A phenylalanine on a helix of Protein C10 sits in the middle of the site studied here, with methionines to one side and arginines to the other. Facing it is a helical minibinder of 84 residues. All structures and binding changes below come from a structure prediction model's assessment of each interface, so they are computed rather than measured.

Target sequence: MASLQSVTVDQVRLILTEIIEALESPDYAPKLDEAKEAAGNEMLKMMQIVFPMVVQIEMETIKRHGFINSREGIVQFTQLVREMERADTEVARLHSQVRAHYLPPVSISSTVDTSL

Starting binder: SLAARIRPRVQARLLKKLRKVVEAAGGDEWTEDQKKTLQEIADEAKKYGLAELEKFVLKIKGPAKDVSEFKNFILFFMKVVFGN

This is the structural model for those sequences.
Amino acid sequence: MASLQSVTVDQVRLILTEIIEALESPDYAPKLDEAKEAAGNEMLKMMQIVFPMVVQIEMETIKRHGFINSREGIVQFTQLVREMERADTEVARLHSQVRAHYLPPVSISSTVDTSL
Amino acid sequence: SLAARIRPRVQARLLKKLRKVVEAAGGDEWTEDQKKTLQEIADEAKKYGLAELEKFVLKIKGPAKDVSEFKNFILFFMKVVFGN
């Protein structure tokens, strides 16, 4: 909790990178792909099947970096990411990559105001 | 631009309304009043170009199954995806 006030942009970039690498690892990617196929493009099924799998990786990763391994910890980490991505395009890019695992594209085109 | 400045405030207001509807969920299905509120939220999200929020609301408004079972997970998902 007190340690969250000292978290740097570089640490957030590292954490997001570790999350992405774990999600795309040979040990996890096939399971995640199978879940995505089962969910299709249905938001409720993505929420029930895919999102918990992404959250599991996020919890394991943020625990190694001093966050609480809990839903509260994930919310705190995500709020920090949202604050930093406003000023750091790499954090924004990495965060977008994580979100893509459980949020299907809204439309074929991610045009200006609808994607931000 | 004005649209860019207004959209986050509209999203925050709609998320507050949505949270209240979800927190009030008590059974396996939405009540008729809850469905009406959900539709109103989706309509306003559409009006202001909040496509992700519109799509999300319409999906959870659909044939609702296990609403009370997923209530806390829906709330958690909202915080992560939409930031409150």
């Amino acid at each position: 909790m007190a340690s969250l006030q000292s978290v740097t942009v570089d640490q957030v970039r590292l954490i997001l990178t570790e999350i992405i690498e774990a999600l795309e690892s040979p040990d996890y990617a096939p399971k995640l792909d199978e879940a995505k196929e089962a969910a299709g493009n249905e938001m409720l099924k993505m929420m029930q099947i895919v999102f918990p799998m992404v959250v599991q990786i996020e919890m394991e990763t943020i625990k190694r970096h001093g966050f609480i391994n809990s839903r509260e910890g994930i919310v705190q980490f995500t709020q920090l990411v949202r604050e930093m991505e406003r000023a750091d395009t790499e954090v924004a890019r990495l965060h977008s990559q994580v979100r893509a695992h459980y949020l299907p594209p809204v439309s074929i085109s991610s045009t200006v105001d609808t994607s931000l | 631009s004005l649209a860019a400045r207004i959209r986050p405030r509209v999203q925050a207001r709609l998320l507050k309304k949505l949270r209240k509807v979800v927190e009030a969920a008590g059974g396996d299905e939405w009540t008729e009043d809850q469905k009406k509120t959900l539709q109103e939220i989706a309509d306003e999200a559409k009006k202001y170009g909040l496509a992700e929020l519109e799509k999300f609301v319409l999906k959870i408004k659909g044939p609702a199954k296990d609403v009370s079972e997923f209530k806390n997970f829906i709330l958690f998902f909202m915080k992560v995806v939409f930031g409150n």

Each candidate is made from, and compared with, the best design so far, called the reference. Mutations are always in the binder.

## Candidate 1: F70I and F76V

On binder helix 4, F70 has no steady target contact, while F76 nestles among target F51, V55, R71, I74 and V75. Would the F70I, F76V candidate outcompete the reference?

Result: No, it is predicted to lose. It cannot be placed on the target with confidence. Valine is probably too short to fill the ring's space, though F70I may contribute.

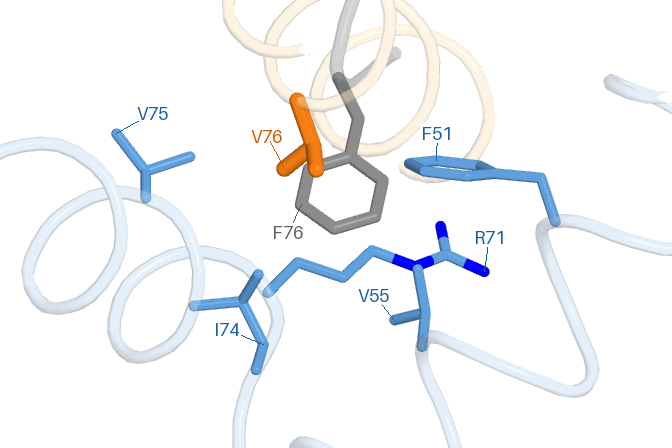
F76V, with the old side chain gray, the new one orange, and target F51, V55, R71, I74 and V75 blue. Here and below, any dashes link polar atoms that lie close in one sampled model; the text follows the consensus of the predictions, so the two can differ.

## Candidate 2: R7P

Binder R7, in helix 1, makes no lasting contact with the target. What is your call on R7P: keep, cut or indifferent?

Result: Indifferent; predicted binding is about flat, and the reference stays. Proline makes no steady contact either, although the pose shifts and binder I74 meets target M47. Proline usually strains a helix, but any strain here seems to matter little.

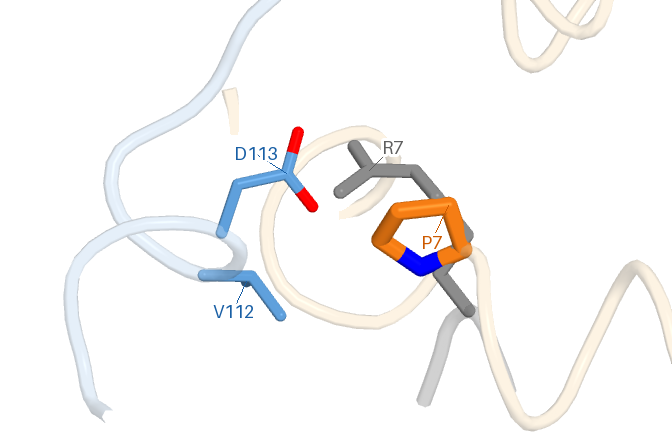
R7P, shown with target V112 and D113.

## Candidate 3: N72Y and V81W

In helix 4, binder N72 grazes target R71. Binder V81 rests against target L103 and forms backbone hydrogen bonds with R82 and R99. With N72Y and V81W, should we expect the candidate to bind less or more avidly?

Result: Far less avidly, by the prediction. No reliable pose emerges. Two bulky rings may crowd the interface, but their effects cannot be separated here.

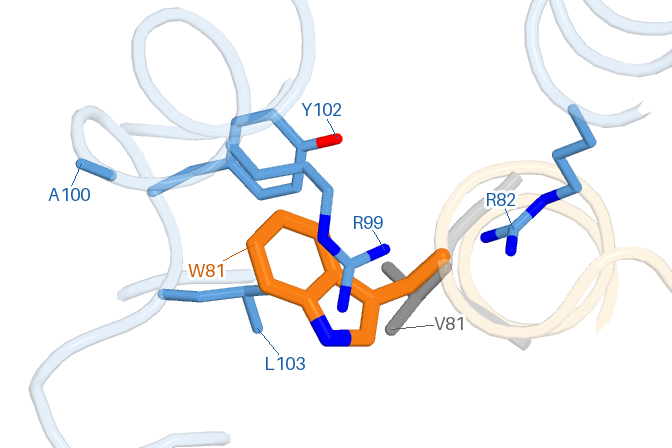
V81W laid onto the earlier design's pose, with target R82, R99, Y102 and L103.

## Candidate 4: F73Y and F76M

Binder F73 lies against target M47, F51, P52 and R71, and binder F76, one turn along helix 4, also touches F51 and R71. Do F73Y and F76M make a weaker binder?

Result: Yes, a weaker one is predicted, with an uncertain pose. Tyrosine's hydroxyl may sit badly in this greasy patch, or flexible methionine may replace a flat ring poorly.

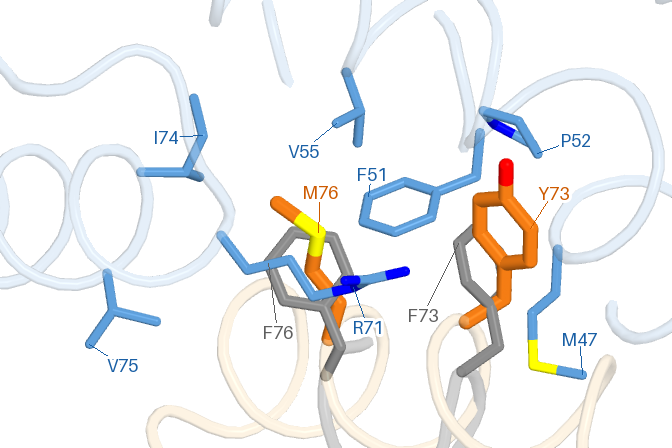
F73Y and F76M, with target M47, F51, P52, V55 and R71.

## Candidate 5: K59E

Binder K59, in helix 3, leans on target M43. Should the charge reversal K59E be avoided?

Result: No, it boosts predicted binding, and this candidate becomes the reference. The glutamate still touches target M43 and hydrogen bonds to the backbone of M43 and L44. Binder K55 now reaches target M43, and binder P63 and F70 reach L44. These target residues begin a helix, where free backbone NH groups probably welcome a carboxylate more than a lysine.

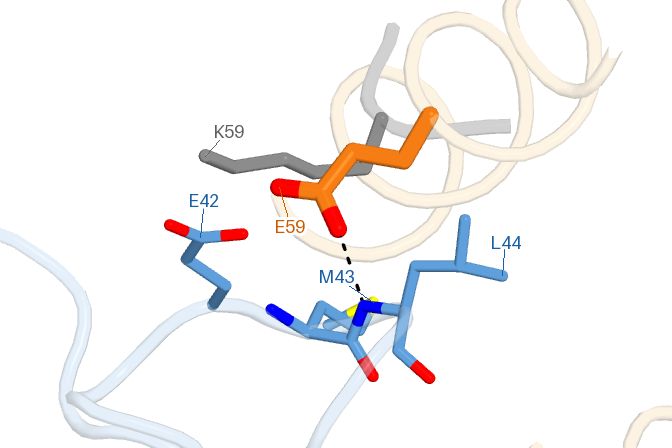
K59E, with target E42, M43 and L44.

## Candidate 6: F76Q

Binder F76 occupies the pocket lined by target F51, V55, R71, I74 and V75. Would F76Q beat the reference to the target?

Result: No, it is expected to lose by a wide margin, and no dependable pose is found. This lone mutation shows that the position matters, likely because a polar amide is costly to bury among hydrophobic side chains.

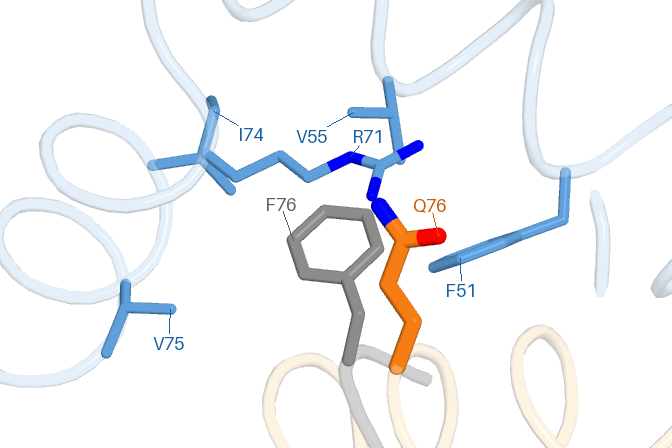
F76Q, with target F51, V55, R71, I74 and V75.

## Candidate 7: F73L

In the current reference, binder F73 touches target M47, F51 and P52. Is F73L one to keep, cut or shrug at?

Result: Keep; computed binding improves greatly, giving a new reference. Leucine holds on to target M47 and F51 and trades P52 for Q48. Binder I74 gains target M47 and binder F77 gains M43, while binder P63 and F70 let go of L44, and F70 of M47 too. A smaller, wholly nonpolar side chain may let helix 4 settle more snugly.

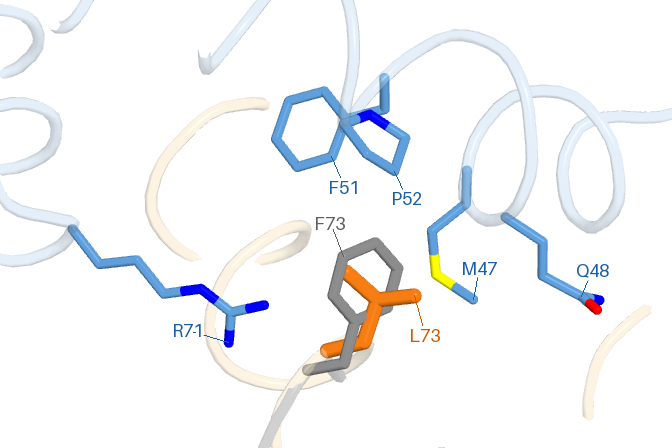
F73L, with target M47, Q48, F51 and P52.

## Candidate 8: Y48S and V81D

Binder Y48, in helix 2, has no regular partner on the target. Binder V81 touches target Y102 and L103, with backbone hydrogen bonds to R82 and R99. Do Y48S and V81D make binding less or more avid?

Result: Much less avid, as modelled. Aspartate forms a salt bridge with target R99 and a hydrogen bond with Y102, but valine's packing and backbone bonds disappear, as does binder K55's bond to target N41. The new polar contacts apparently fail to repay these losses, though the serine, still off the interface, could also unsettle the fold.

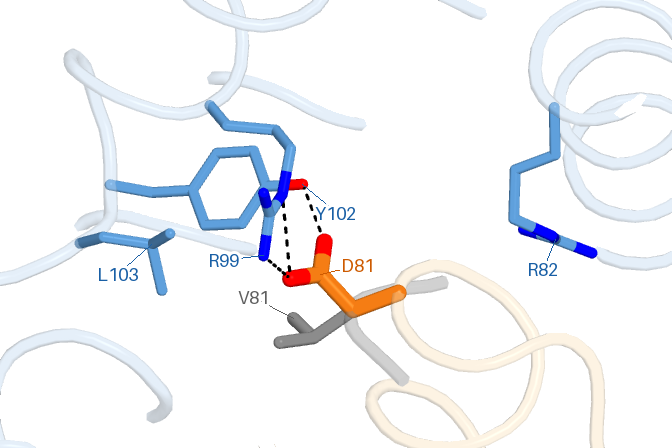
V81D, with target R82, R99, Y102 and L103.

## Candidate 9: K55L

From helix 3, binder K55 hydrogen bonds to the backbone of target N41 and lies along M43 and V106. Does K55L weaken the binder?

Result: Yes, it is predicted to be far weaker. Leucine retains only target M43, and binder E59 loses its bond to the target L44 backbone. Lysine seems to suit this spot because its long stem packs while its tip donates a hydrogen bond.

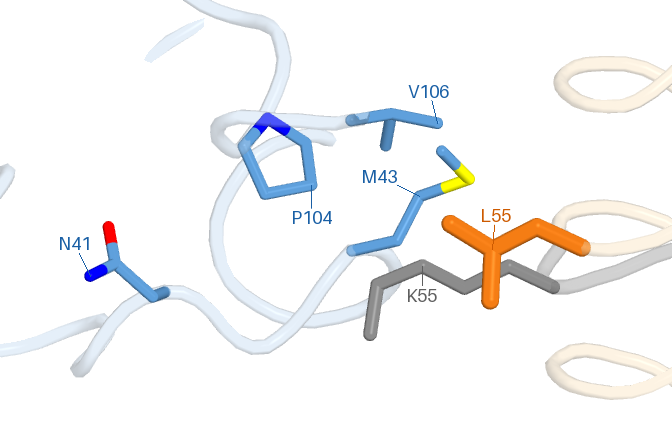
K55L, with target N41, M43, P104 and V106.

## Candidate 10: F76Y and V81R

Binder F76 sits in the pocket beside target F51, and binder V81 meets target R82, R99, Y102 and L103. Should the pairing of F76Y and V81R be avoided?

Result: Yes, predicted binding drops sharply, leaving no trustworthy pose. The pocket may reject a hydroxyl, the target's arginines may repel another arginine, or both.

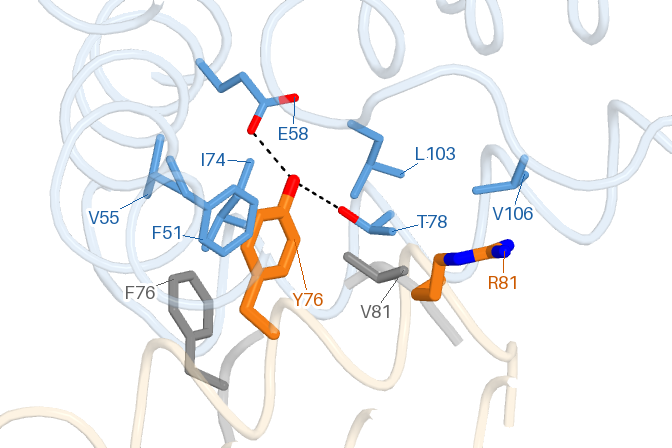
F76Y and V81R, with target F51, V55, E58, I74, T78 and L103.

## Candidate 11: P63N and D66I

Neither binder P63, in the loop before helix 4, nor D66, within that helix, consistently touches the target. Would a candidate with P63N and D66I outcompete the reference?

Result: Yes, the prediction suggests it would, and both mutations are carried forward. Asparagine settles against target L44, and isoleucine brushes Q48. A more flexible loop or the removal of a charge could help; neither mutation can take the credit alone.

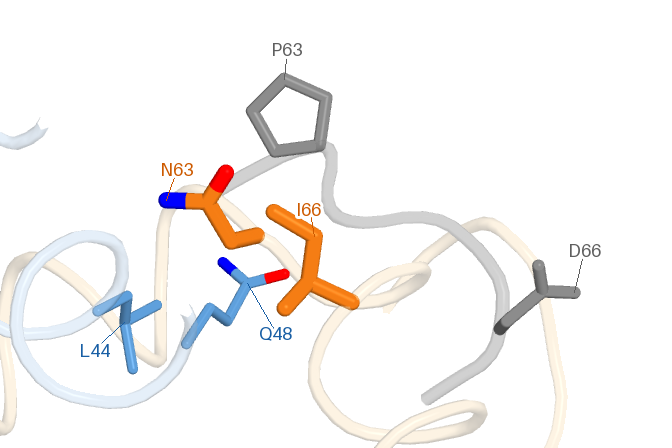
P63N and D66I, with target L44 and Q48.

## Candidate 12: F77I

Binder F77, in helix 4, spans target M43, M47 and F51. How would you call F77I: keep, cut or indifferent?

Result: Cut; modelled binding worsens greatly. Isoleucine reaches target M47 and F51 but misses M43, and binder K55 loses its hold on target N41 and P104. The broad ring probably ties these parts of the site together in a way a shorter, branched side chain cannot.

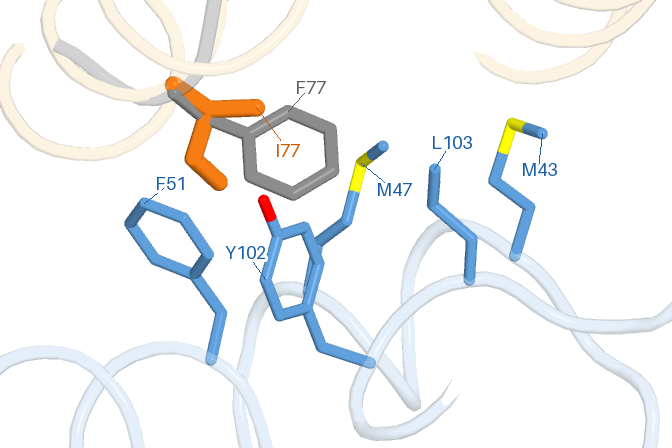
F77I, with target M43, M47 and F51.

## Candidate 13: F56V and G83D

Binder F56, in helix 3, covers target M43 and L44, while binder G83, in the tail, skims target R82. Is binding less or more avid with F56V and G83D?

Result: Less avid, according to the prediction. Valine touches target M43 and M47, and aspartate gains a backbone hydrogen bond with R82. However, binder L73 loses target M47 and binder F77 loses M43. Removing the ring may disturb packing around the methionines, although G83D could share the blame.

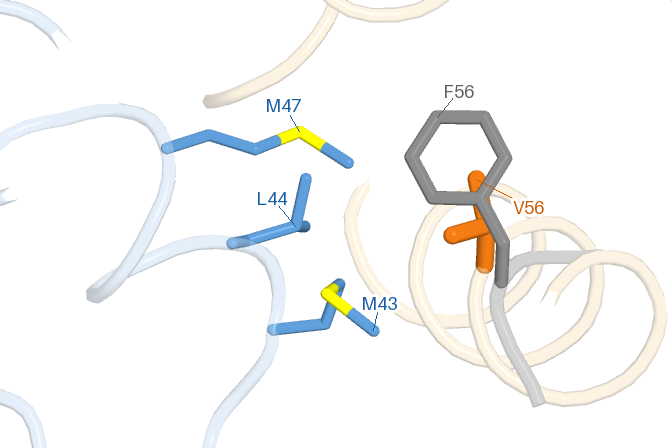
F56V, with target M43, L44 and M47.

## Candidate 14: E32D and F70N

Binder E32, in helix 2, has no stable target contact, and binder F70 now rests on target Q48. Do E32D and F70N give a weaker binder?

Result: Not weaker, just about equivalent in the prediction, so the reference stands. Aspartate stays off the interface, and asparagine only grazes target Q48. The ring's contact there appears dispensable.

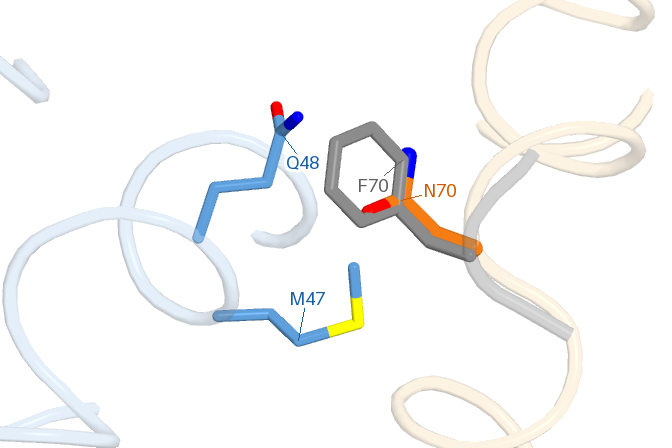
F70N, with target M47 and Q48.

## Candidate 15: I74V

The binder's own I74, in helix 4, presses on target M47. Should you steer clear of I74V?

Result: Not necessarily; it is computed to be neutral, and the reference is unchanged. Valine still reaches target M47, which may be all this position needs, even though binder K55 slips off target P104 and binder F77 off M43.

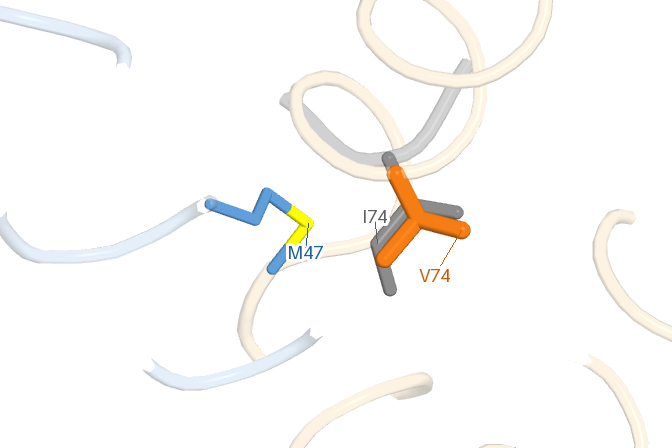
Binder mutation I74V, with target M47.

## Candidate 16: I66V

Binder I66 makes only glancing contact with target Q48. Would I66V win a contest with the reference?

Result: Plausibly not; they are predicted to be evenly matched, and isoleucine stays. Valine lightly touches target L44 and Q48, so a methyl group probably counts for little at this edge.

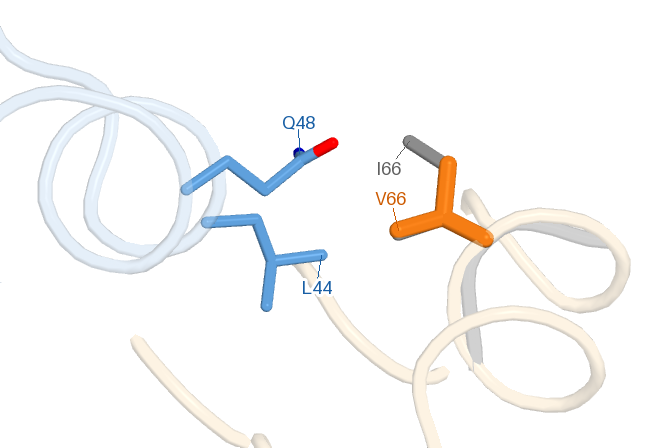
I66V, with target L44 and Q48.

## Candidate 17: N63M

From its loop, binder N63 lies against target L44. Keep, cut or indifferent: where does N63M fall?

Result: Cut; predicted binding worsens. Methionine also touches target L44, and binder I60 joins it there, so the contacts do not explain the decline.

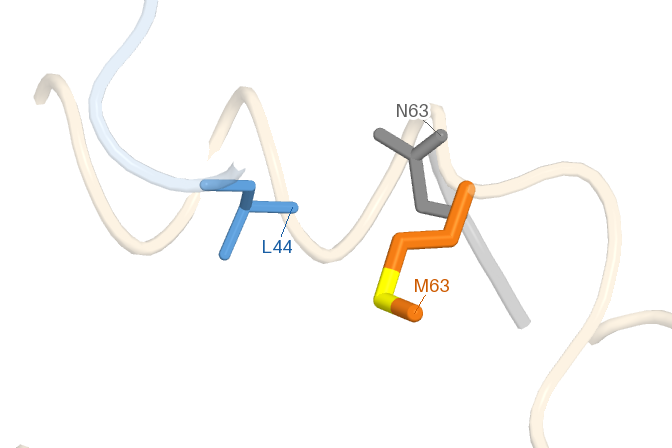
N63M, with target L44.

## Candidate 18: V81W

Binder V81 contacts target L103 and makes backbone hydrogen bonds with R82 and R99. With V81W alone, does the candidate bind less or more avidly?

Result: Less avidly, as computed. Tryptophan preserves those interactions and adds packing against target R99 and Y102, while binder K55 loses target P104. The large ring may nudge the target's loop out of its best fit, despite touching more of the target.

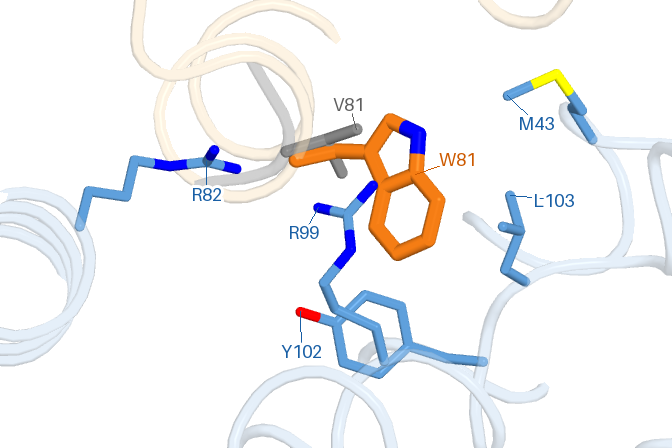
V81W, with target R82, R99, Y102 and L103.

## Candidate 19: F70N and I74V

Binder F70 touches target Q48, and binder I74 touches target M47. Do F70N and I74V weaken the binder when combined?

Result: No, predicted binding is much the same, and the reference holds. Asparagine skims target Q48 and valine maintains the M47 contact, again suggesting that both positions tolerate these smaller side chains.

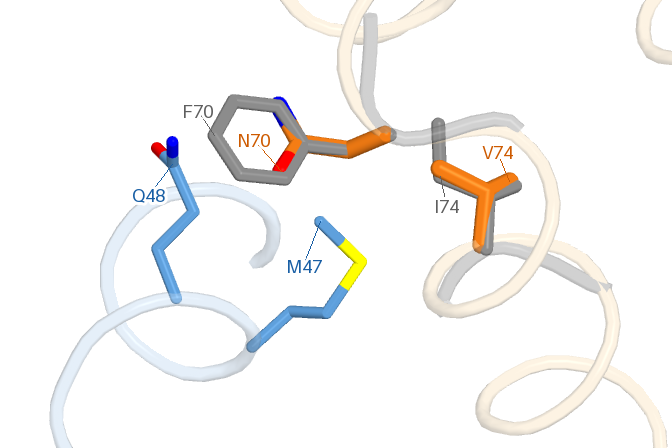
Binder mutations I74V and F70N, with target M47 and Q48.

## What the predictions favor

The best design of the series carries K59E, P63N, D66I and F73L. Its modelled interface is confident, and it is predicted to bind far better than the start.

Final binder: SLAARIRPRVQARLLKKLRKVVEAAGGDEWTEDQKKTLQEIADEAKKYGLAELEKFVLEIKGNAKIVSEFKNLILFFMKVVFGN

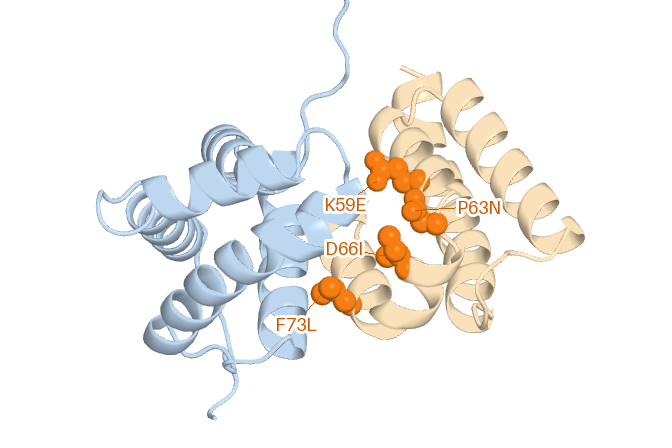
The final complex, with the target pale blue, the binder pale orange, and side chains that differ from the start as orange spheres.

The predictions favor a hydrophobic face on binder helix 4 against target M47 and F51: phenylalanine at 76 to fill the pocket, phenylalanine at 77 to reach across to target M43, and the smaller leucine at 73. At binder position 81 they prefer a compact valine, which touches target L103 while backbone hydrogen bonds engage R82 and R99. Binder E52 also forms a salt bridge with target R99, though no mutation tests its worth.

On binder helix 3, they favor side chains that hydrogen bond to the target's backbone: lysine at 55 for target N41, and glutamate at 59 for target M43 and L44. Phenylalanine at binder position 56 and the pairing of asparagine at 63 with isoleucine or valine at 66 also look useful, although that evidence rests largely on double mutations. Binder positions 70 and 74 are more forgiving.

The predictions argue against a polar side chain at binder position 76, a shorter one at 77, leucine at 55, methionine at 63, and bulk, or probably charge, at 81.